The target was an SGNH/GDSL hydrolase family protein from Sphingomonas.

Target sequence: MLDCLLLGDSIATGIAAVLNAGGPICAVAARVGAGSGELAAQIAKAGPYPVTIVSMGTNDKRGSTGLDTNLANARMALGRARVLWVLPYDRRAAYSVTQVAFRFGDELIDLAGFATRDRIHPASYREVAAALPK

Starting nanobody, numbered sequentially along the chain: QVQLVETGGGSVQAGDSLTLSCAASERTSSILSMGWYRQVPGKEREPVAALYIGLGITNYADSVEGRFTISRDNAKNTMYLRMSSLKPEDTAVYYCAALYRGSRGRGLFYWGQGTQVTVSS

All structures and binding outcomes here were computed, not measured.

The first step combined Ala50Pro in the nanobody's CDR2 with Arg101Lys in CDR3. Ala50 had rested against target Phe102, and Arg101 had formed a salt bridge with target Asp110. The variant ranked worse than the starting design and could not be placed confidently on the target. Proline may have distorted the strand, but the two effects could not be separated.

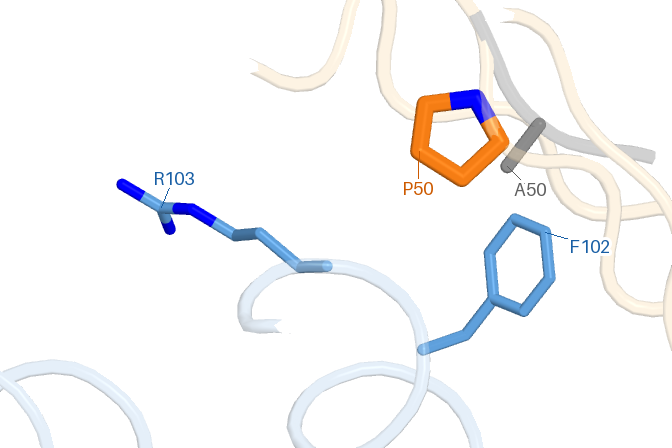
Ala50Pro laid onto the earlier pose, with the old side chain gray, the new one orange, and target Phe102 and Arg103 blue. The close-ups each come from a single predicted structure, whose polar contacts are dashed; the description keeps to bonds found in a majority of the models.

Step 2 made Arg101Tyr and Arg104Ser, replacing arginines that contacted target Asp110 and Ala131, respectively. It scored below the parent sequence, with no reliable binding mode. Removing two positive charges near acidic target residues may have been the cost.

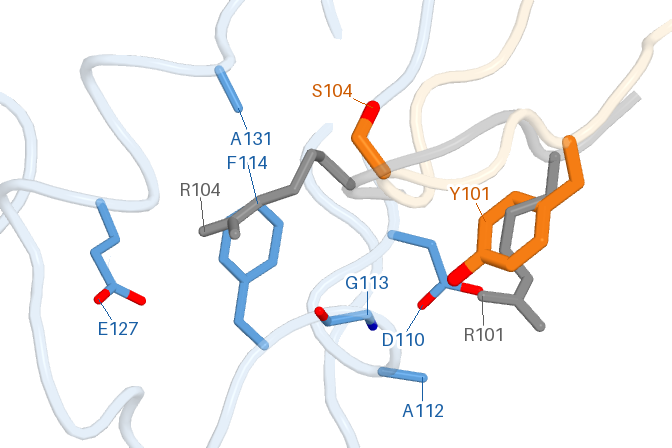
Arg101Tyr and Arg104Ser laid onto the earlier pose, near target Asp110, Glu127 and Ala131.

Step 3 paired Met34Val in CDR1 with Arg106Tyr in CDR3. Met34 had only grazed target Phe102, while Arg106 had touched target Pro133 and hydrogen-bonded to the backbone of target Ala131 and Leu132. The pair ranked lower, and the complex was too uncertain to show why.

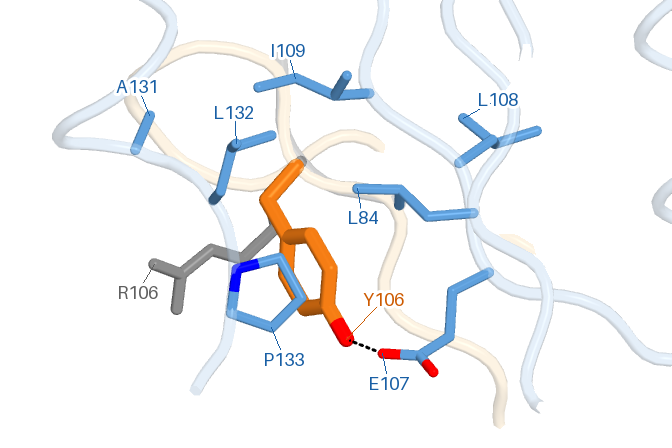
Arg106Tyr with target Glu107, Ala131, Leu132 and Pro133.

Step 4, Gly105Trp, changed a CDR3 glycine that shared a backbone hydrogen bond with target Asp110. The variant was expected to be a weaker binder, and no dependable pose emerged. Such a close approach of two backbones probably left little room for an indole ring.

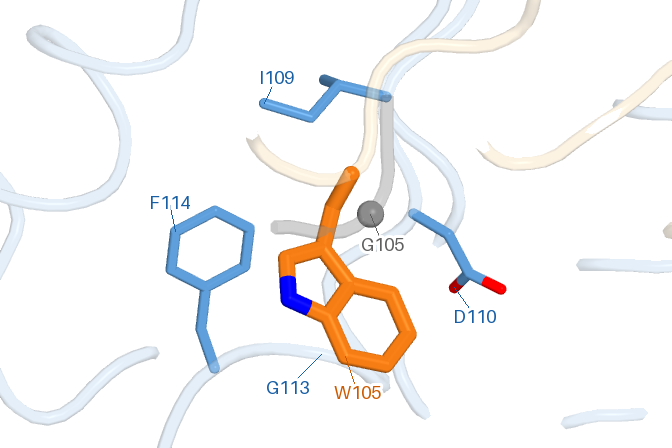
Gly105Trp with target Ile109, Asp110 and Phe114.

In step 5, Ser33Val replaced a CDR1 serine lying against target Phe102. It ranked better and became the parent sequence. Valine kept that contact, and binder Arg104 gained a hydrogen bond to the backbone of target Glu127. A compact nonpolar side chain plausibly suited the phenyl ring better than a hydroxyl did.

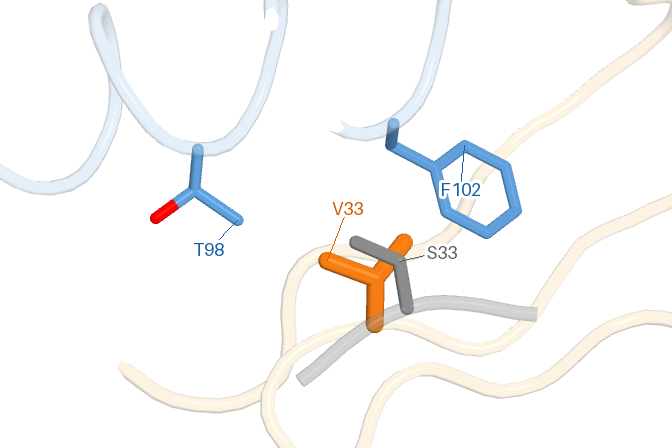
Ser33Val with target Thr98 and Phe102.

Step 6 made Met34Val alone, at the fringe of the contact with target Phe102. It scored below the new parent sequence. Valine grazed the ring just as methionine had, so the contacts did not explain the drop.

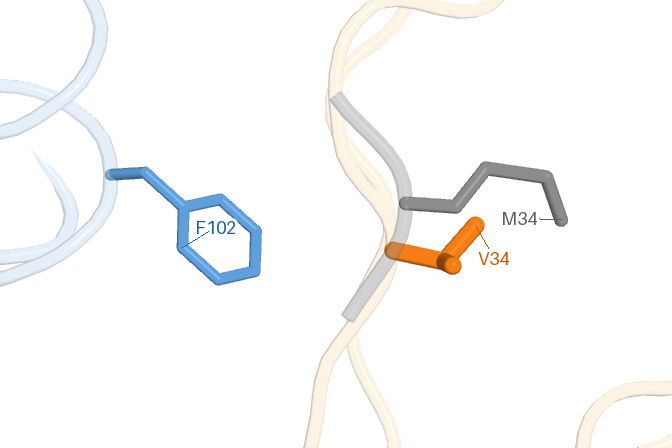
Met34Val with target Phe102.

Step 7 introduced Leu32Phe in CDR1 and Leu55Phe in CDR2. Leu32 had touched target Leu108, and Leu55 had touched target Arg92 and Tyr95. The design ranked far higher, and both mutations were kept. Phe32 reached target Leu87, Thr98 and Leu108, while Phe55 lay along the target helix at Ala94, Tyr95 and Thr98. The rings probably covered this surface more fully, though this step alone could not divide the credit.

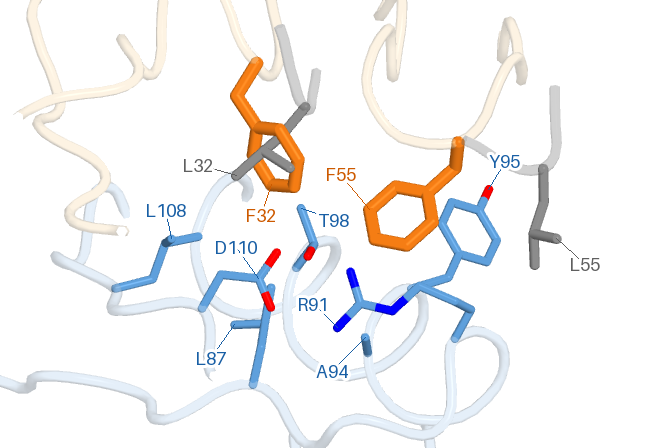
Leu32Phe and Leu55Phe with target Leu87, Ala94, Tyr95, Thr98 and Leu108.

Step 8 was Tyr52His, at a CDR2 residue resting on the same target helix at Tyr95, Thr98 and Gln99. It ranked far worse. Histidine retained all three neighbours, so no lost contact accounted for the fall. Its smaller, more polar ring may have covered them less well.

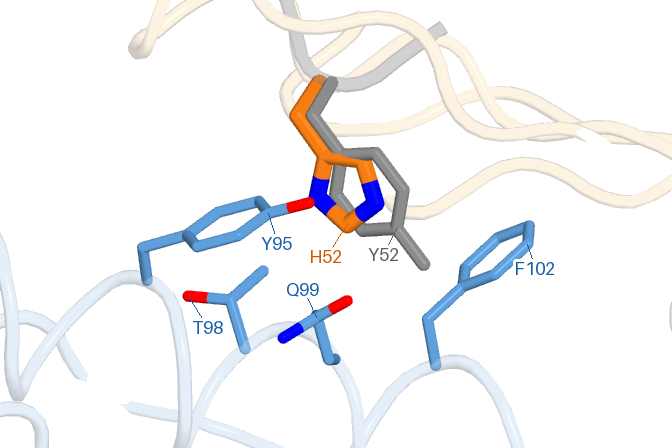
Tyr52His with target Tyr95, Thr98 and Gln99.

In step 9, Phe32Tyr added a hydroxyl to the ring seated among target Leu87, Thr98 and Leu108. This scored below the parent sequence. Tyrosine kept target Leu108 and hydrogen-bonded to target Asp110, but left the other two partners. The polar bond apparently did not repay the lost packing.

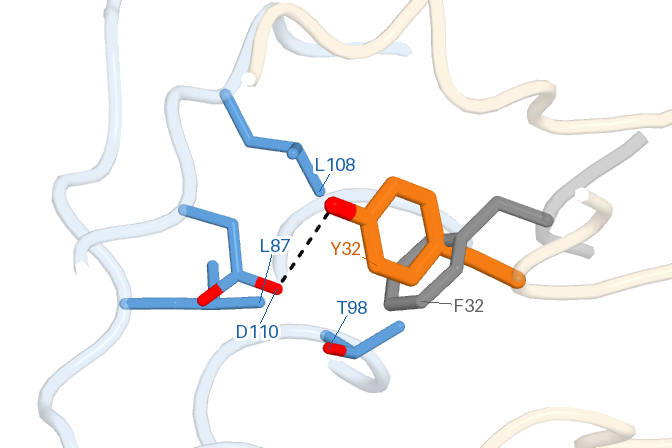
Phe32Tyr with target Leu87, Thr98, Leu108 and Asp110.

Step 10, Ala97Val, enlarged a residue at the base of CDR3 that touched target Phe102. The variant ranked lower. Valine still met the ring, but binder Leu99 no longer did, and binder Arg101 came near the like charge of target Arg91. The extra bulk may have disturbed an already snug pocket.

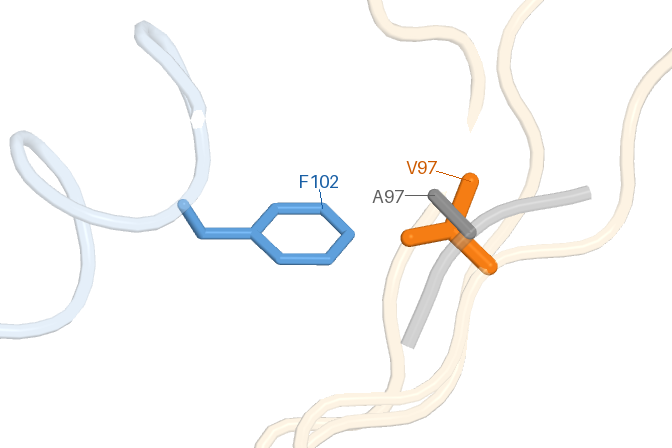
Ala97Val with target Phe102.

Step 11 made Phe55Asn, replacing the ring that spanned target Ala94, Tyr95 and Thr98. The result was expected to be a much weaker binder. Asparagine reached only target Tyr95, and binder Phe32 lost target Leu87. A short polar amide seemed a poor substitute for a broad nonpolar face.

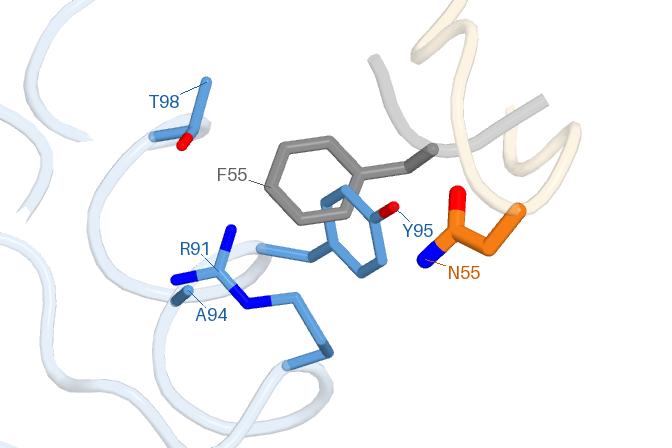
Phe55Asn with target Ala94, Tyr95 and Thr98.

Step 12 tried Val33Phe, where valine had leaned on target Phe102. It scored far below the parent sequence. The new ring touched target Thr98 and Phe102, but the nanobody shifted. Its framework Tyr37 lost a hydrogen bond to the backbone of target Phe102, and its Phe55 slipped off target Ala94 and Thr98. The ring was probably too large for the space.

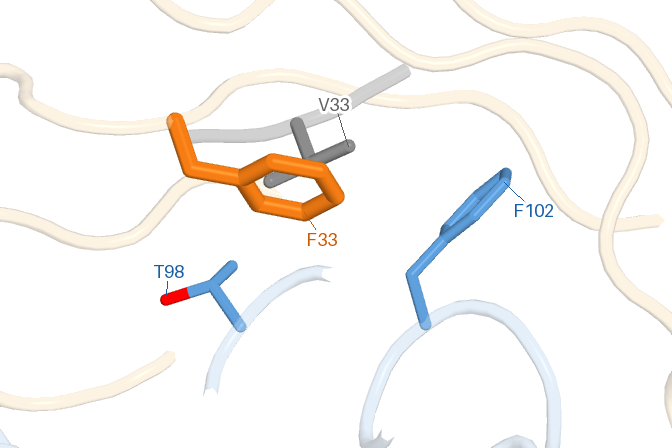
Val33Phe with target Thr98 and Phe102.

Step 13 combined Tyr52Arg and Ala97Asp, at residues that had met the target's Tyr95 region and Phe102, respectively. The variant ranked far lower and adopted a different pose. Arg52 now touched target Phe104, hydrogen-bonded to the backbone of target Gly79 and sat near positively charged target Arg75, while Asp97 formed a salt bridge with target Arg103. The original, largely nonpolar site presumably could not accommodate one or both charges.

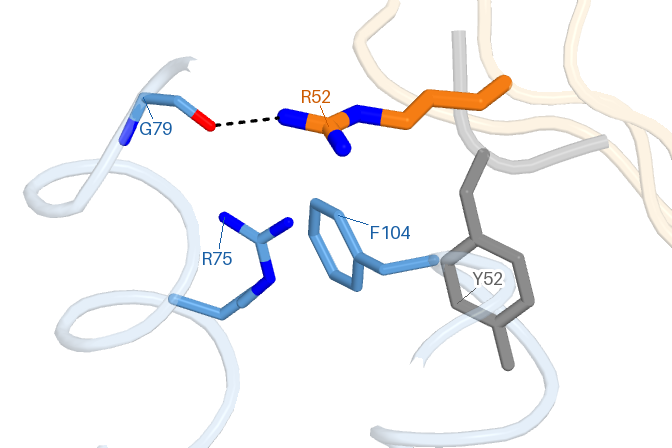
Tyr52Arg with target Arg75, Gly79 and Phe104, the old binder laid onto the new pose.

Step 14 joined the reversion Phe32Leu with Arg104Glu. Phe32 had contacted target Leu87, Thr98 and Leu108, and Arg104 had touched target Ala131 and bonded to the backbone of target Glu127. This ranked worse. Leucine kept only target Leu108, and glutamate merely brushed the target. Lost ring packing, an acid near target Glu127, or both could have been responsible.

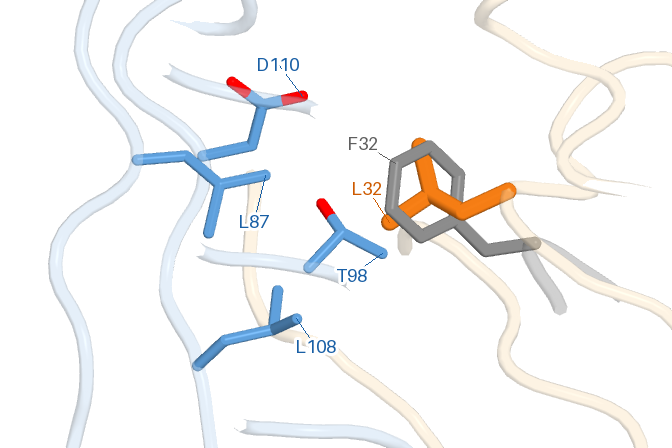
Phe32Leu with target Leu87, Thr98 and Leu108.

In step 15, Tyr52Asp and Gly105Phe replaced the tyrosine on the target helix and the glycine paired with target Asp110. The design scored far below the parent sequence and had no trustworthy placement. Either mutation could have sufficed, given the earlier results with histidine at 52 and tryptophan at 105.

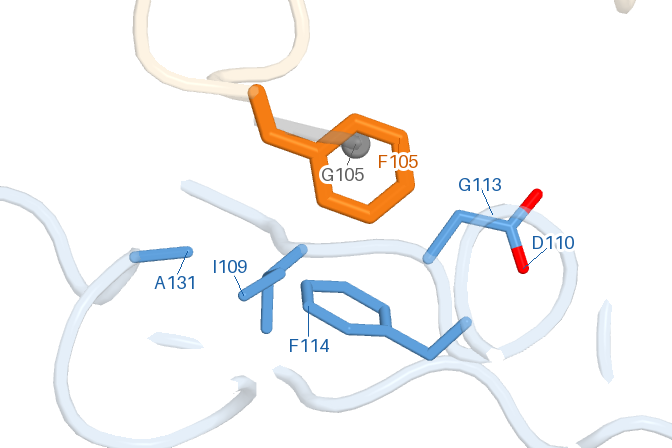
Gly105Phe with target Ile109, Asp110 and Phe114.

Step 16 made Ser29Asp and Arg106Tyr. Ser29 in CDR1 had no consistent target contact, and Arg106 by then lay against target Ile109 and Pro133. The pair ranked higher and was carried forward. Asp29 found no steady partner either, whereas Tyr106 settled against target Leu84, Glu107 and Pro133 and hydrogen-bonded to the glutamate. Those contacts suggested a role for tyrosine, but it was never tested alone. Its different showing in step 3 might have reflected Met34Val, unfavourable by itself, or the other sequence differences.

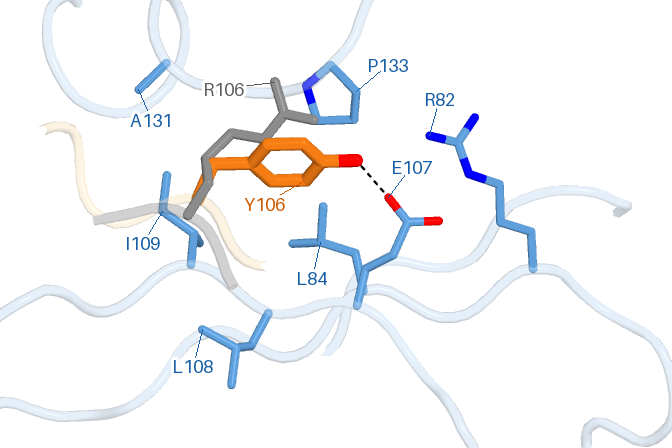
Arg106Tyr with target Leu84, Glu107, Ile109 and Pro133.

Step 17 was the reversion Phe55Leu, at a ring then touching target Arg91, Ala94, Tyr95 and Thr98. It ranked far worse. Leucine held only target Tyr95, as asparagine had, suggesting that hydrophobicity alone was not enough and the ring's breadth mattered.

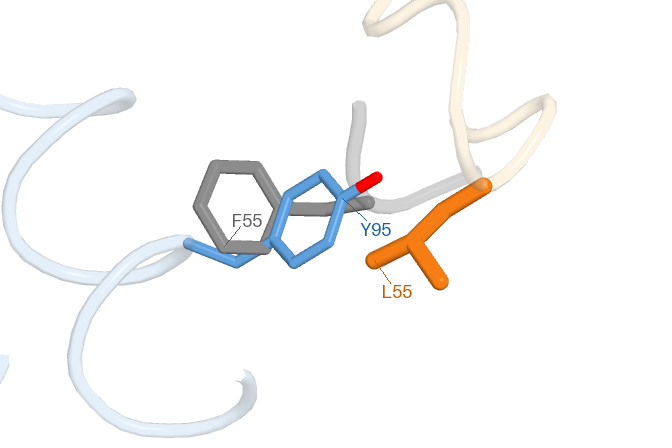
Phe55Leu with target Tyr95, the old binder laid onto the new pose.

Step 18, Gly107Tyr, changed a CDR3 glycine whose backbone hydrogen-bonded to that of target Leu108. The variant was expected to be a stronger binder and was kept. Tyrosine preserved the bond and added packing against the same leucine. Nearby, binder Ser103 and Arg104 gained hydrogen bonds to the backbones of target Ala131 and Gly113, respectively, and Arg104 met target Phe114. Binder Arg101 lost its salt bridge to target Asp110 but also moved clear of target Arg91. Both the added packing and the resettled loop may have helped.

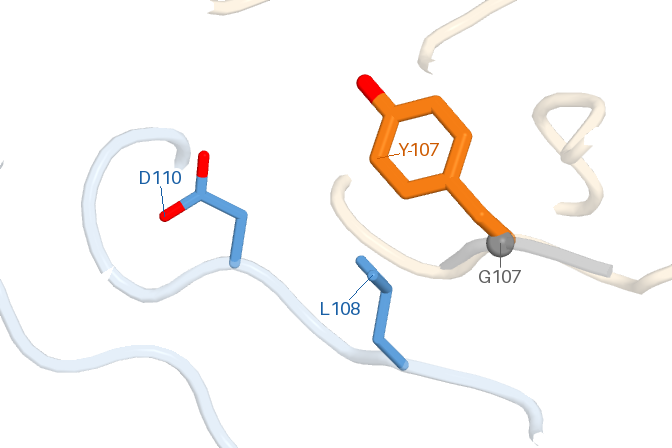
Gly107Tyr with target Leu108 and Asp110.

That design was the best overall and ranked far better than the start. It carried Ser29Asp, Leu32Phe, Ser33Val, Leu55Phe, Arg106Tyr and Gly107Tyr.

Final sequence: QVQLVETGGGSVQAGDSLTLSCAASERTDSIFVMGWYRQVPGKEREPVAALYIGFGITNYADSVEGRFTISRDNAKNTMYLRMSSLKPEDTAVYYCAALYRGSRGYYLFYWGQGTQVTVSS

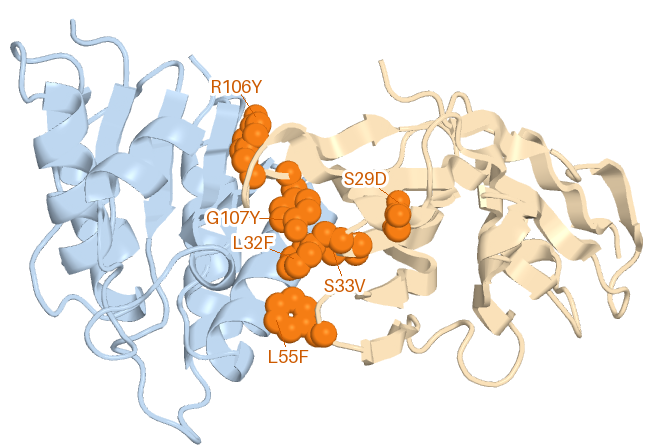
The final complex, with the target pale blue, the binder pale orange and side chains that differ from the start as orange spheres.

Against this target, the predictions favoured aromatic cover of the helix around Tyr95 and Thr98, supplied by binder Tyr52 and Phe55, with binder Phe32 reaching across to target Leu87 and Leu108. Target Phe102 was best enclosed by compact nonpolar binder residues, Val33, Ala50 and Ala97, alongside the unchanged Tyr37, Leu99 and Phe109. Along the target strand from Glu107 to Asp110, the favoured CDR3 made backbone hydrogen bonds through positions 105 and 107, with arginine at 104, glycine at 105 and tyrosines at 106 and 107.

The predictions argued against smaller or more polar replacements at binder positions 32, 52 and 55, large rings at 33 or 105, valine at 34, and extra bulk at 97. A salt bridge to target Asp110 appeared dispensable, and new polar bonds did not make up for lost aromatic packing.